Mutations in a nanobody designed against a GGDEF domain-containing protein

The target was a GGDEF domain-containing protein from an unclassified Elioraea, and the sequence used may represent a single domain. The site comprised an exposed β-strand and the helices and loops beside it. All structures and effects on binding described here were predicted by computation, not measured.

Target sequence: MERDPVTGLCTRRTLQRRLERRLDALGAEGVPGALILCDLEMFGAIVERYGTAAGEAALRLAAEAIRSAVRAIDTVARIEGGRFAVLLGRIPADQALAIAARISTAVRSRRLKWQDASVPIAVSVGIASYASGEEAAALLARHSGDTAVPG

Starting nanobody: DVQLVESGGGLVQAGGSLRVSCAASGRTSSIYMMGWFRQAPGKEREFVAAIILSDGTTYYADSVKGRFTISRDSAKNTVYLQMNSLKPEDTAVYYCAASKIYALDESDFELVRDYWGQGTQVTVSS

This is the structural model for those sequences.
């Protein structure tokens, strides 16, 4: 399993493989899952203002918060930069939305303590459902490229 | 955090029109999307319409396309649902919803509903 060296989270490649396996296993009658995309707000500004070490600390703090908000069966990955993804499976839409909201709250409850500063962190959170018959690479590509999440 | 208050519901004749509104207050600056859901007696709550607050893009359930229009007044943090050509099957409690969580695809707009109002009754007589 490939791991992100900064956060210890799964990589994009590992998340894609797990999504492929879930899509293959769903069958026609399976409960759909969801993909959550999280963008760490102001990540570039943290790095610019406080340096790369502060940016890495912010990534680790966000990763810890995201993991605390999801289930053991859910996959958490760092895609690139300040962008994270969570793969949820076998979950009703209302519960998937509740997890997405819980992720946002969990990150916002943290503050990066860096030298003399207390820097708030937050993520912008988006959600997409997935069902059997979708191509994992296509689903992930349309949401994890260079397209920024609004807001 | 965010409070939503609906108004404008009521009784209307089939073929008539009605406008409902939803005012958002509290920490509204981070709201991405507002919209409307409805629930008829004995049925599940269903999506009606949504609007993305940043660019005004709108989405509609197939059952209301061409008859309903969602719009907003960004100065008042208020969204409106203009309902024309009303049918008895439009009878429902209409709930305003808002979300700070965005939909990644058009097919997922029905997932984005973090906050709810208390609802307003719309009754369409035959």
């Amino acid at each position: 399993m490939e791991r992100d060296p900064v956060t210890g989270l799964c990589t994009r490649r590992t998340l894609q493989r797990r999504l492929e396996r879930r899509l293959d296993a769903l069958g026609a009658e399976g409960v759909p899952g969801a993909l959550i995309l999280c963008d760490l707000e102001m990540f570039g500004a943290i790095v610019e203002r406080y340096g790369t070490a502060a940016g890495e600390a912010a990534l680790r703090l966000a990763a810890e918060a995201i993991r605390s908000a999801v289930r053991a069966i859910d996959t958490v990955a760092r895609i690139e930069g300040g962008r994270f993804a969570v793969l949820l499976g076998r979950i009703p839409a209302d519960q998937a939305l509740a997890i997405a909201a819980r992720i946002s709250t969990a990150v916002r409850s943290r503050r990066l303590k860096w030298q003399d500063a207390s820097v708030p962190i937050a993520v912008s959170v988006g959600i997409a459902s997935y069902a059997s018959g979708e191509e994992a690479a296509a689903l992930l590509a349309r949401h994890s490229g260079d397209t920024a999440v609004p807001g | 955090d965010v409070q939503l208050v609906e108004s404008g519901g009521g009784l209307v004749q089939a073929g008539g029109s009605l406008r409902v509104s939803c005012a958002a207050s509290g920490r509204t600056s981070s709201i991405y999307m507002m919209g409307w859901f409805r629930q008829a007696p004995g049925k599940e709550r269903e999506f009606v319409a949504a609007i993305i607050l940043s660019d005004g893009t709108t989405y509609y359930a197939d059952s209301v396309k061409g008859r309903f229009t969602i719009s907003r007044d960004s100065a008042k943090n208020t969204v409106y649902l203009q309902m024309n050509s009303l049918k008895p099957e439009d009878t429902a409690v209409y709930y305003c919803a808002a979300s700070k969580i965005y939909a990644l695809d058009e097919s997922d707009f029905e997932l984005v509903r973090d906050y709810w109002g208390q609802g307003t009754q719309v009754t369409v007589s035959s």

Residues were numbered sequentially along each chain, without an antibody numbering scheme. Initially, the binder's CDR3 loop made the interface. Its Tyr102 and Leu104 formed backbone hydrogen bonds with the target strand at Val125 and Ile127, while its Ile101 and Leu111 covered nonpolar surface nearby. Binder Asp108 hydrogen-bonded to target Ser129, and binder Asp105 and Arg113 formed salt bridges with target Arg142 and Asp94, respectively. At each step, a script mutated the best design so far, called the parent, and the variant was compared with it.

Step 1. L104V was expected to reduce affinity. Binder Leu104 had rested against target Leu37, Gly126, Ile127, Ala128 and His143. The variant could not be placed reliably, but the shorter valine may have been unable to span that surface. Leucine was retained.

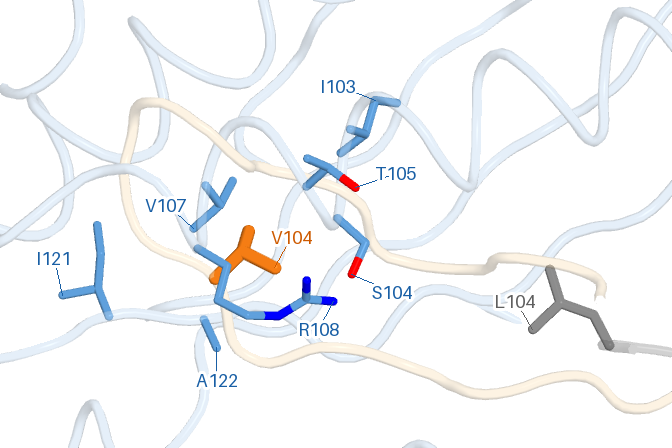
L104V overlaid on the parent's pose, with the old side chain gray, the new one orange and target residues, including Ser104 and Arg108, blue. Throughout, dashed lines are the polar contacts of just the one model drawn; only those that persist from model to model count as bonds in the text.

Step 2. With D108Y, the nanobody was predicted to bind much more tightly, and this variant became the parent. Tyrosine gave up the aspartate's hydrogen bonds to target Ser129 but extended its packing beyond Ala128 and Ser129 to Ala93, Leu97 and Ile127, a nonpolar patch that probably suited a ring better than a charge. The pose also shifted, bringing binder Tyr32 in CDR1 into hydrogen bonds with target Glu41 and Arg108, while binder Arg113 lost its salt bridge.

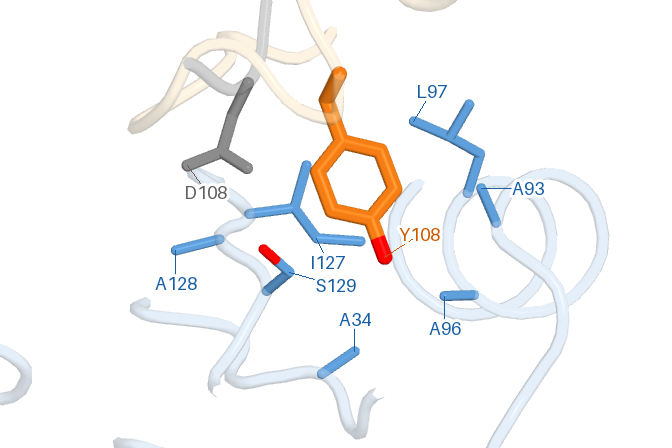
D108Y beside target Ala93, Leu97, Ile127 and Ser129.

Step 3. Y32V and I101D together were expected to reduce affinity greatly. No dependable pose emerged, and the pair was discarded. Valine could not supply the side-chain hydrogen bonds of binder Tyr32, and aspartate would have put a charge where binder Ile101 met target Ala100, Ala101 and Val125. Either change could have been responsible.

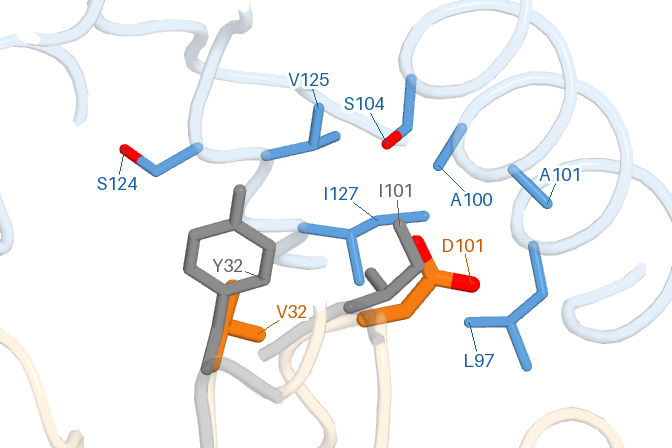
I101D and Y32V overlaid on the parent's pose, with target Ala100, Ala101, Ser124 and Val125.

Step 4. The variant carrying S30Y and Y32F was predicted to bind more weakly and was not kept. Binder Tyr30 packed against and hydrogen-bonded to target Arg108, which serine had only grazed. Binder Phe32, however, lacked the hydroxyl for bonding to target Glu41 and Arg108, and lay against Ser124 and Ala148. A hydrogen bond from binder Asp55 to target His143 also disappeared. The new contacts apparently did not offset these losses.

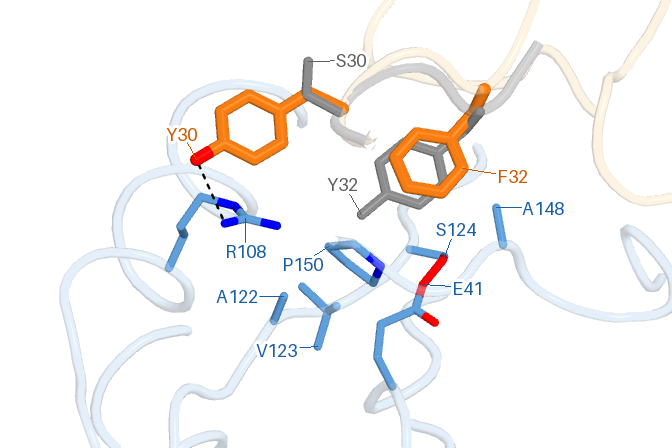
Y32F and S30Y with target Glu41, Arg108, Ser124 and Ala148.

Step 5. D105L was expected to reduce affinity sharply. Leucine touched target Ala128 and Leu139 but forfeited the salt bridge to Arg142 and the hydrogen bonds to the backbone and side chain of Ser129. The bond from binder Asp55 was lost again. Added nonpolar contact seemed a poor exchange for these polar interactions, and the parent stood.

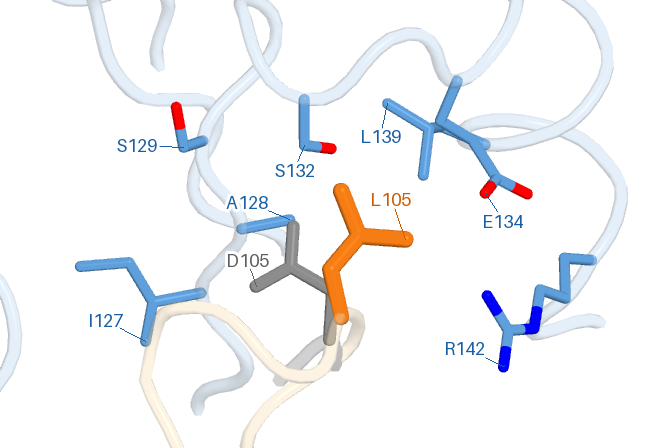
D105L among target Ala128, Ser129, Leu139 and Arg142.

Step 6. After I52S, in CDR2, the nanobody was predicted to bind more weakly. Isoleucine had leaned on target His143, whereas the smaller serine made no persistent contact. Binder Asp55 also lost its bond to that histidine, suggesting that the isoleucine, which was retained, helped seat CDR2.

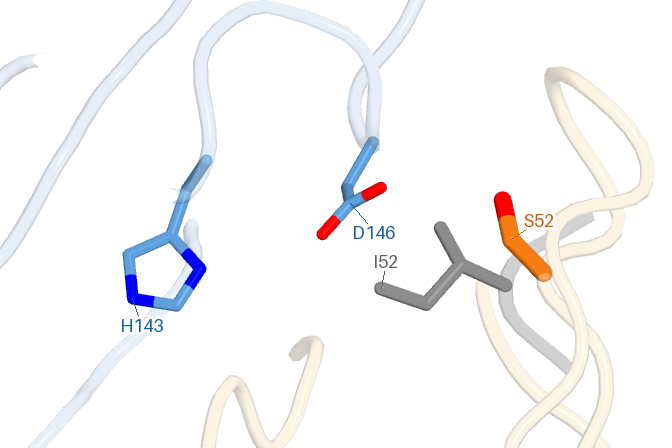
I52S near target His143 and Asp146.

Step 7. Combining T57S with D105E was expected to reduce affinity, so neither was carried forward. Binder Glu105 preserved the hydrogen bonds to target Ser129 but, despite its unchanged charge, formed no salt bridge with Arg142. Target His143 lost both its marginal contact with binder residue 57 and its bond to binder Asp55. The longer acid may have fitted poorly, although its effect was not isolated.

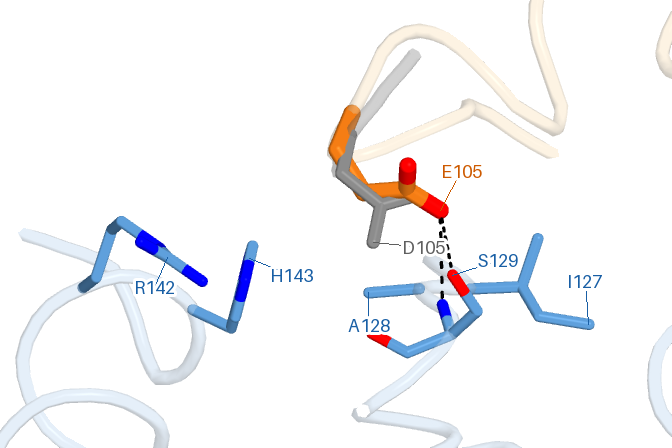
D105E with target Ala128, Ser129, Arg142 and His143.

Step 8. With Y32K and Y108D, the design was predicted to bind far more weakly. Its pose was uncertain, and both tyrosines were kept. Restoring aspartate removed the ring that had covered target Ala93, Leu97 and Ile127, which probably undid the gain of step 2. The contribution of lysine could not be separated.

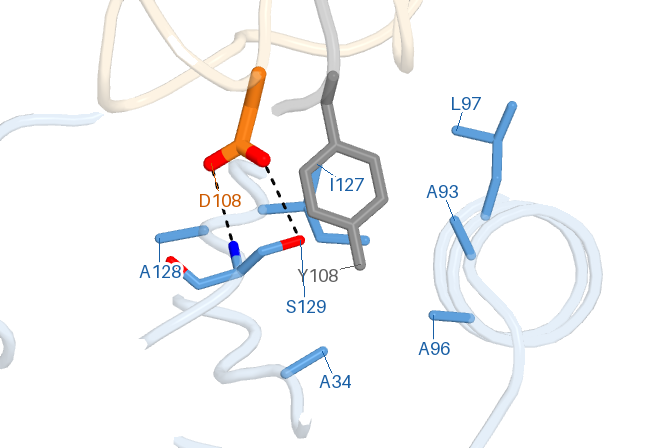
Y108D beside target Ala93, Leu97, Ile127 and Ser129.

Step 9. Y102L together with L104I was expected to reduce affinity severely. Both binder positions had paired with the target strand through their backbones, and the variant had no well-defined placement. Isoleucine, like valine in step 1, branches close to the backbone and may have fitted position 104 badly, but loss of the neighboring ring could also have mattered. The parent was unchanged.

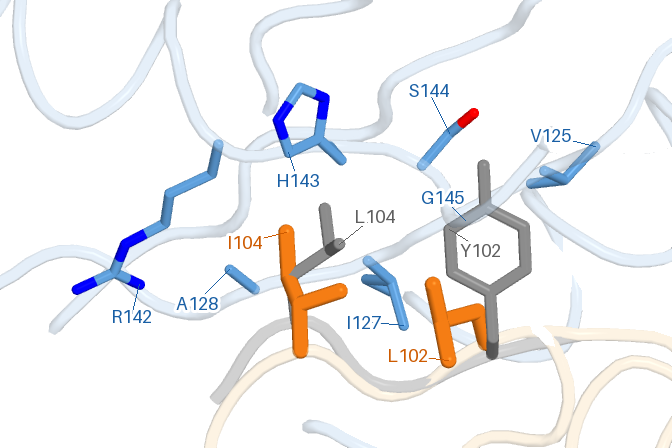
Y102L and L104I with target Val125, Ile127, Ala128 and His143.

Step 10. The I101R variant was predicted to bind much more weakly and was set aside. No trustworthy pose was obtained. The parent's isoleucine lay against target Ala100, Ala101 and Val125, which presumably offered a long, charged arginine neither room nor a countercharge.

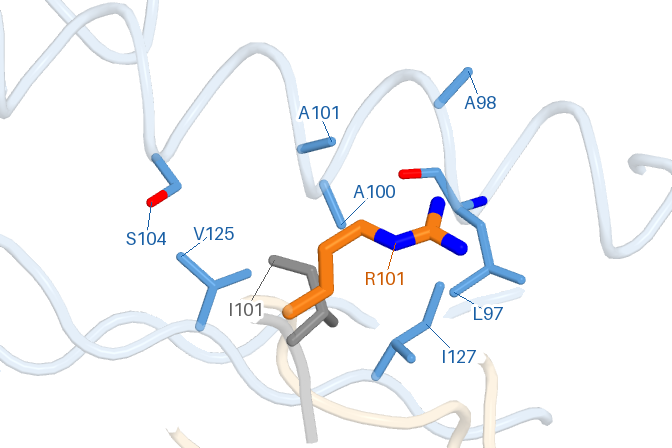
I101R overlaid on the parent's pose, near target Ala100, Ala101 and Val125.

Step 11. Y102Q with Y108F was expected to leave affinity about the same, and the parent was kept. Binder Gln102 lost the ring's packing but maintained the backbone hydrogen bonds to target Val125 and Ile127. Binder Phe108 covered much the same patch as tyrosine, touching target Ala96 instead of Leu97. This suggested that neither the ring at 102 nor the hydroxyl at 108 was essential, although opposing effects could have cancelled. The bond from binder Asp55 vanished here too, so its loss did not always accompany weaker predicted binding.

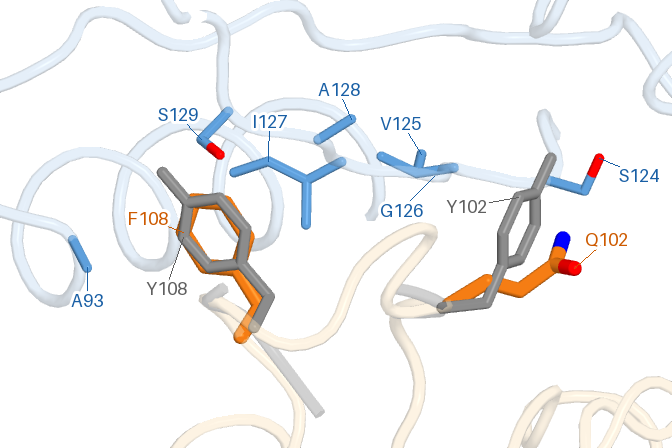
Y108F and Y102Q with target Ala93 and the strand from Ser124 to Ser129.

Step 12. D105T was expected to enhance affinity and was carried forward. Threonine kept the contact with target Ala128 and both hydrogen bonds to Ser129, while giving up the salt bridge to Arg142. Taken with the leucine and glutamate variants, this suggested that the position favored a short polar side chain able to bond to the serine, with no need for a charge.

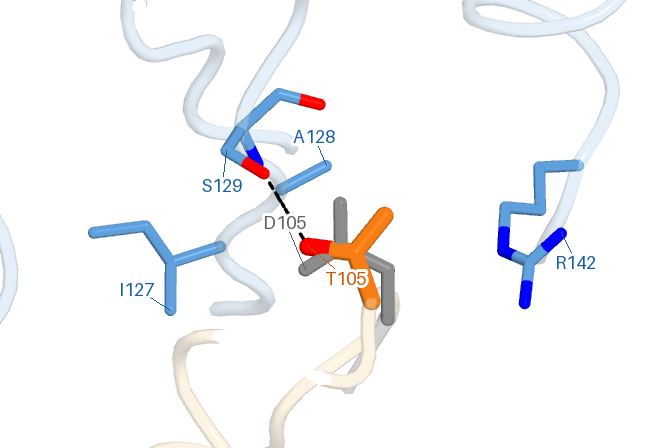
D105T beside target Ala128, Ser129 and Arg142.

Step 13. The nanobody bearing I101G and L111R was predicted to bind far more weakly. It could not be positioned with confidence and was dropped. Glycine removed the side chain that had contacted target Ala100, Ala101, Val125 and Ile127, while arginine replaced a leucine resting on target Leu97. Both plausibly eroded the nonpolar interface, in unknown proportions.

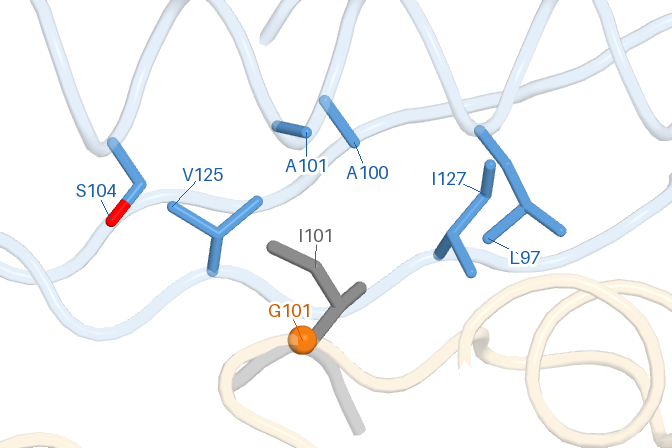
I101G overlaid on the parent's pose, with target Ala100, Ala101, Val125 and Ile127.

Step 14. For I101W, a large reduction in affinity was predicted, and isoleucine stayed. The model gave no reliable pose. Tryptophan was hydrophobic but probably too bulky for the space between the target helix at Ala100 and the strand at Val125, implying that size mattered as well as polarity.

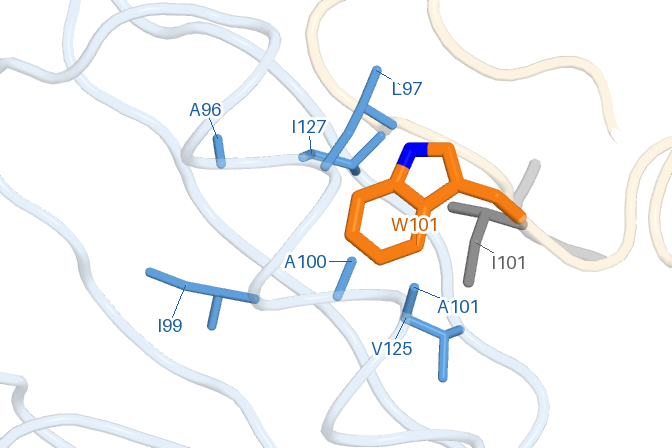
I101W overlaid on the parent's pose, among target Leu97, Ala100, Val125 and Ile127.

Step 15. Y32F alone was expected to reduce affinity and was not adopted. Phenylalanine still lay against target Glu41 and Ser124, but the hydrogen bonds to Glu41 and Arg108 were gone. Because only a hydroxyl had been removed, the result pointed to those polar contacts and offered a likely explanation for step 4.

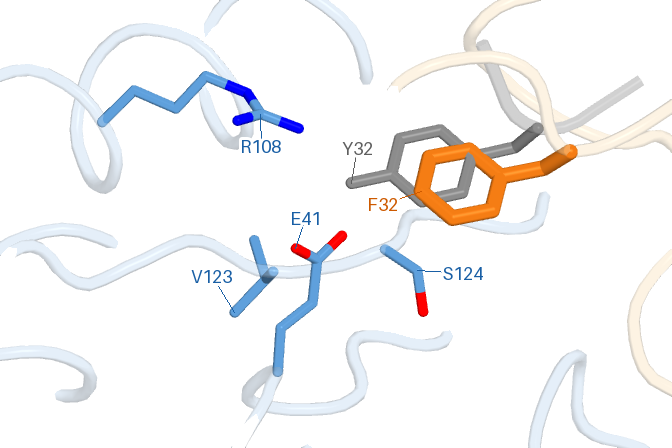
Y32F with target Glu41, Arg108 and Ser124.

Step 16. With I31V and R113M, the design was predicted to bind much more tightly and became the parent. Neither position contacted the target consistently, before or after mutation. Elsewhere, binder Asp55 gained a salt bridge with target Arg142, and binder Leu104 exchanged packing against target Ile127 for contacts with Leu139 and Arg142. An indirect adjustment of the loops was possible, but the contacts revealed neither how the gain arose nor which mutation produced it.

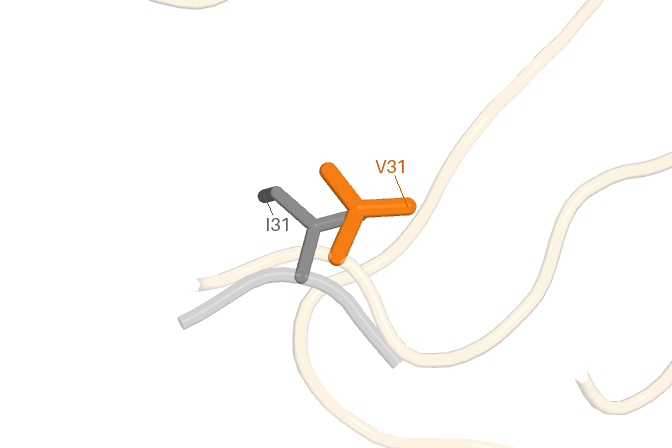
I31V, with no target residue close enough to be drawn.

Step 17. Y59D left the expected affinity essentially unchanged, and tyrosine was retained. This CDR2 residue had only brushed target Arg142, and aspartate formed no lasting contact despite its complementary charge. A hydrogen bond from binder Thr57 to the same arginine was lost without evident cost.

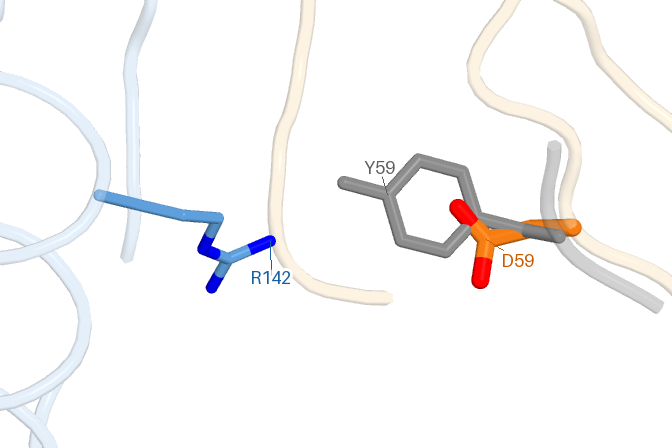
Y59D near target Arg142.

Step 18. The Y32R variant was predicted to bind about as tightly as the parent, which it did not replace. Arginine traded the tyrosine's packing and hydrogen bonds for a salt bridge with target Glu41. Unlike phenylalanine, it still gave that glutamate a polar partner, which may have compensated for the lost contacts.

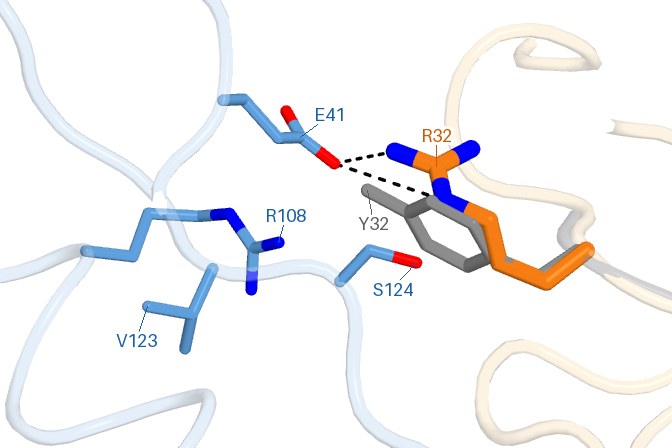
Y32R beside target Glu41, Arg108 and Ser124.

The best design overall came from step 16 and carried I31V, D105T, D108Y and R113M. It was predicted to bind much more tightly than the starting nanobody, through a confidently modelled interface.

Final nanobody: DVQLVESGGGLVQAGGSLRVSCAASGRTSSVYMMGWFRQAPGKEREFVAAIILSDGTTYYADSVKGRFTISRDSAKNTVYLQMNSLKPEDTAVYYCAASKIYALTESYFELVMDYWGQGTQVTVSS

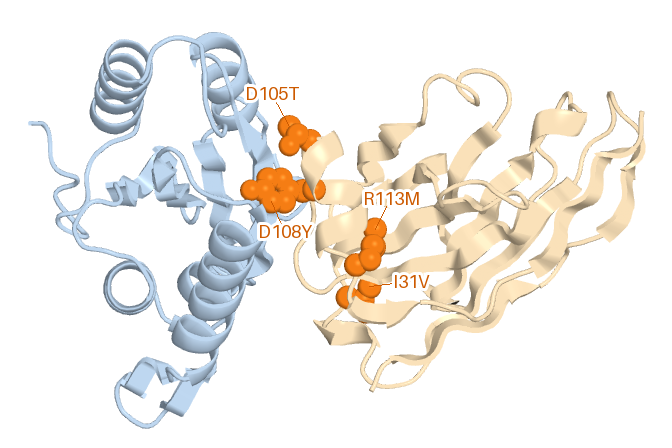
The final complex, with the target pale blue, the binder pale orange and the side chains that differ from the start as orange spheres.

Overall, the predictions favored a CDR3 that paired its backbone with target Val125 and Ile127 and covered the adjacent nonpolar surface. Binder position 101 suited isoleucine, a medium-sized hydrophobic residue; arginine and tryptophan were strongly disfavored, as were double mutants containing aspartate or glycine. Position 104 favored leucine over valine, whereas position 102 appeared to act mainly through its backbone. Position 108 favored an aromatic ring over an acid, set against target Ala93 and Ile127.

Around this core, the predictions favored specific polar partners: threonine at binder position 105 for target Ser129, and tyrosine or arginine at binder position 32 for target Glu41. Purely nonpolar replacements at either position were disfavored, as was shortening binder Ile52 to serine. Neither starting salt bridge had to be preserved, and the joint gain from binder Val31 and Met113 suggested that residues outside the contact surface could also enhance predicted affinity.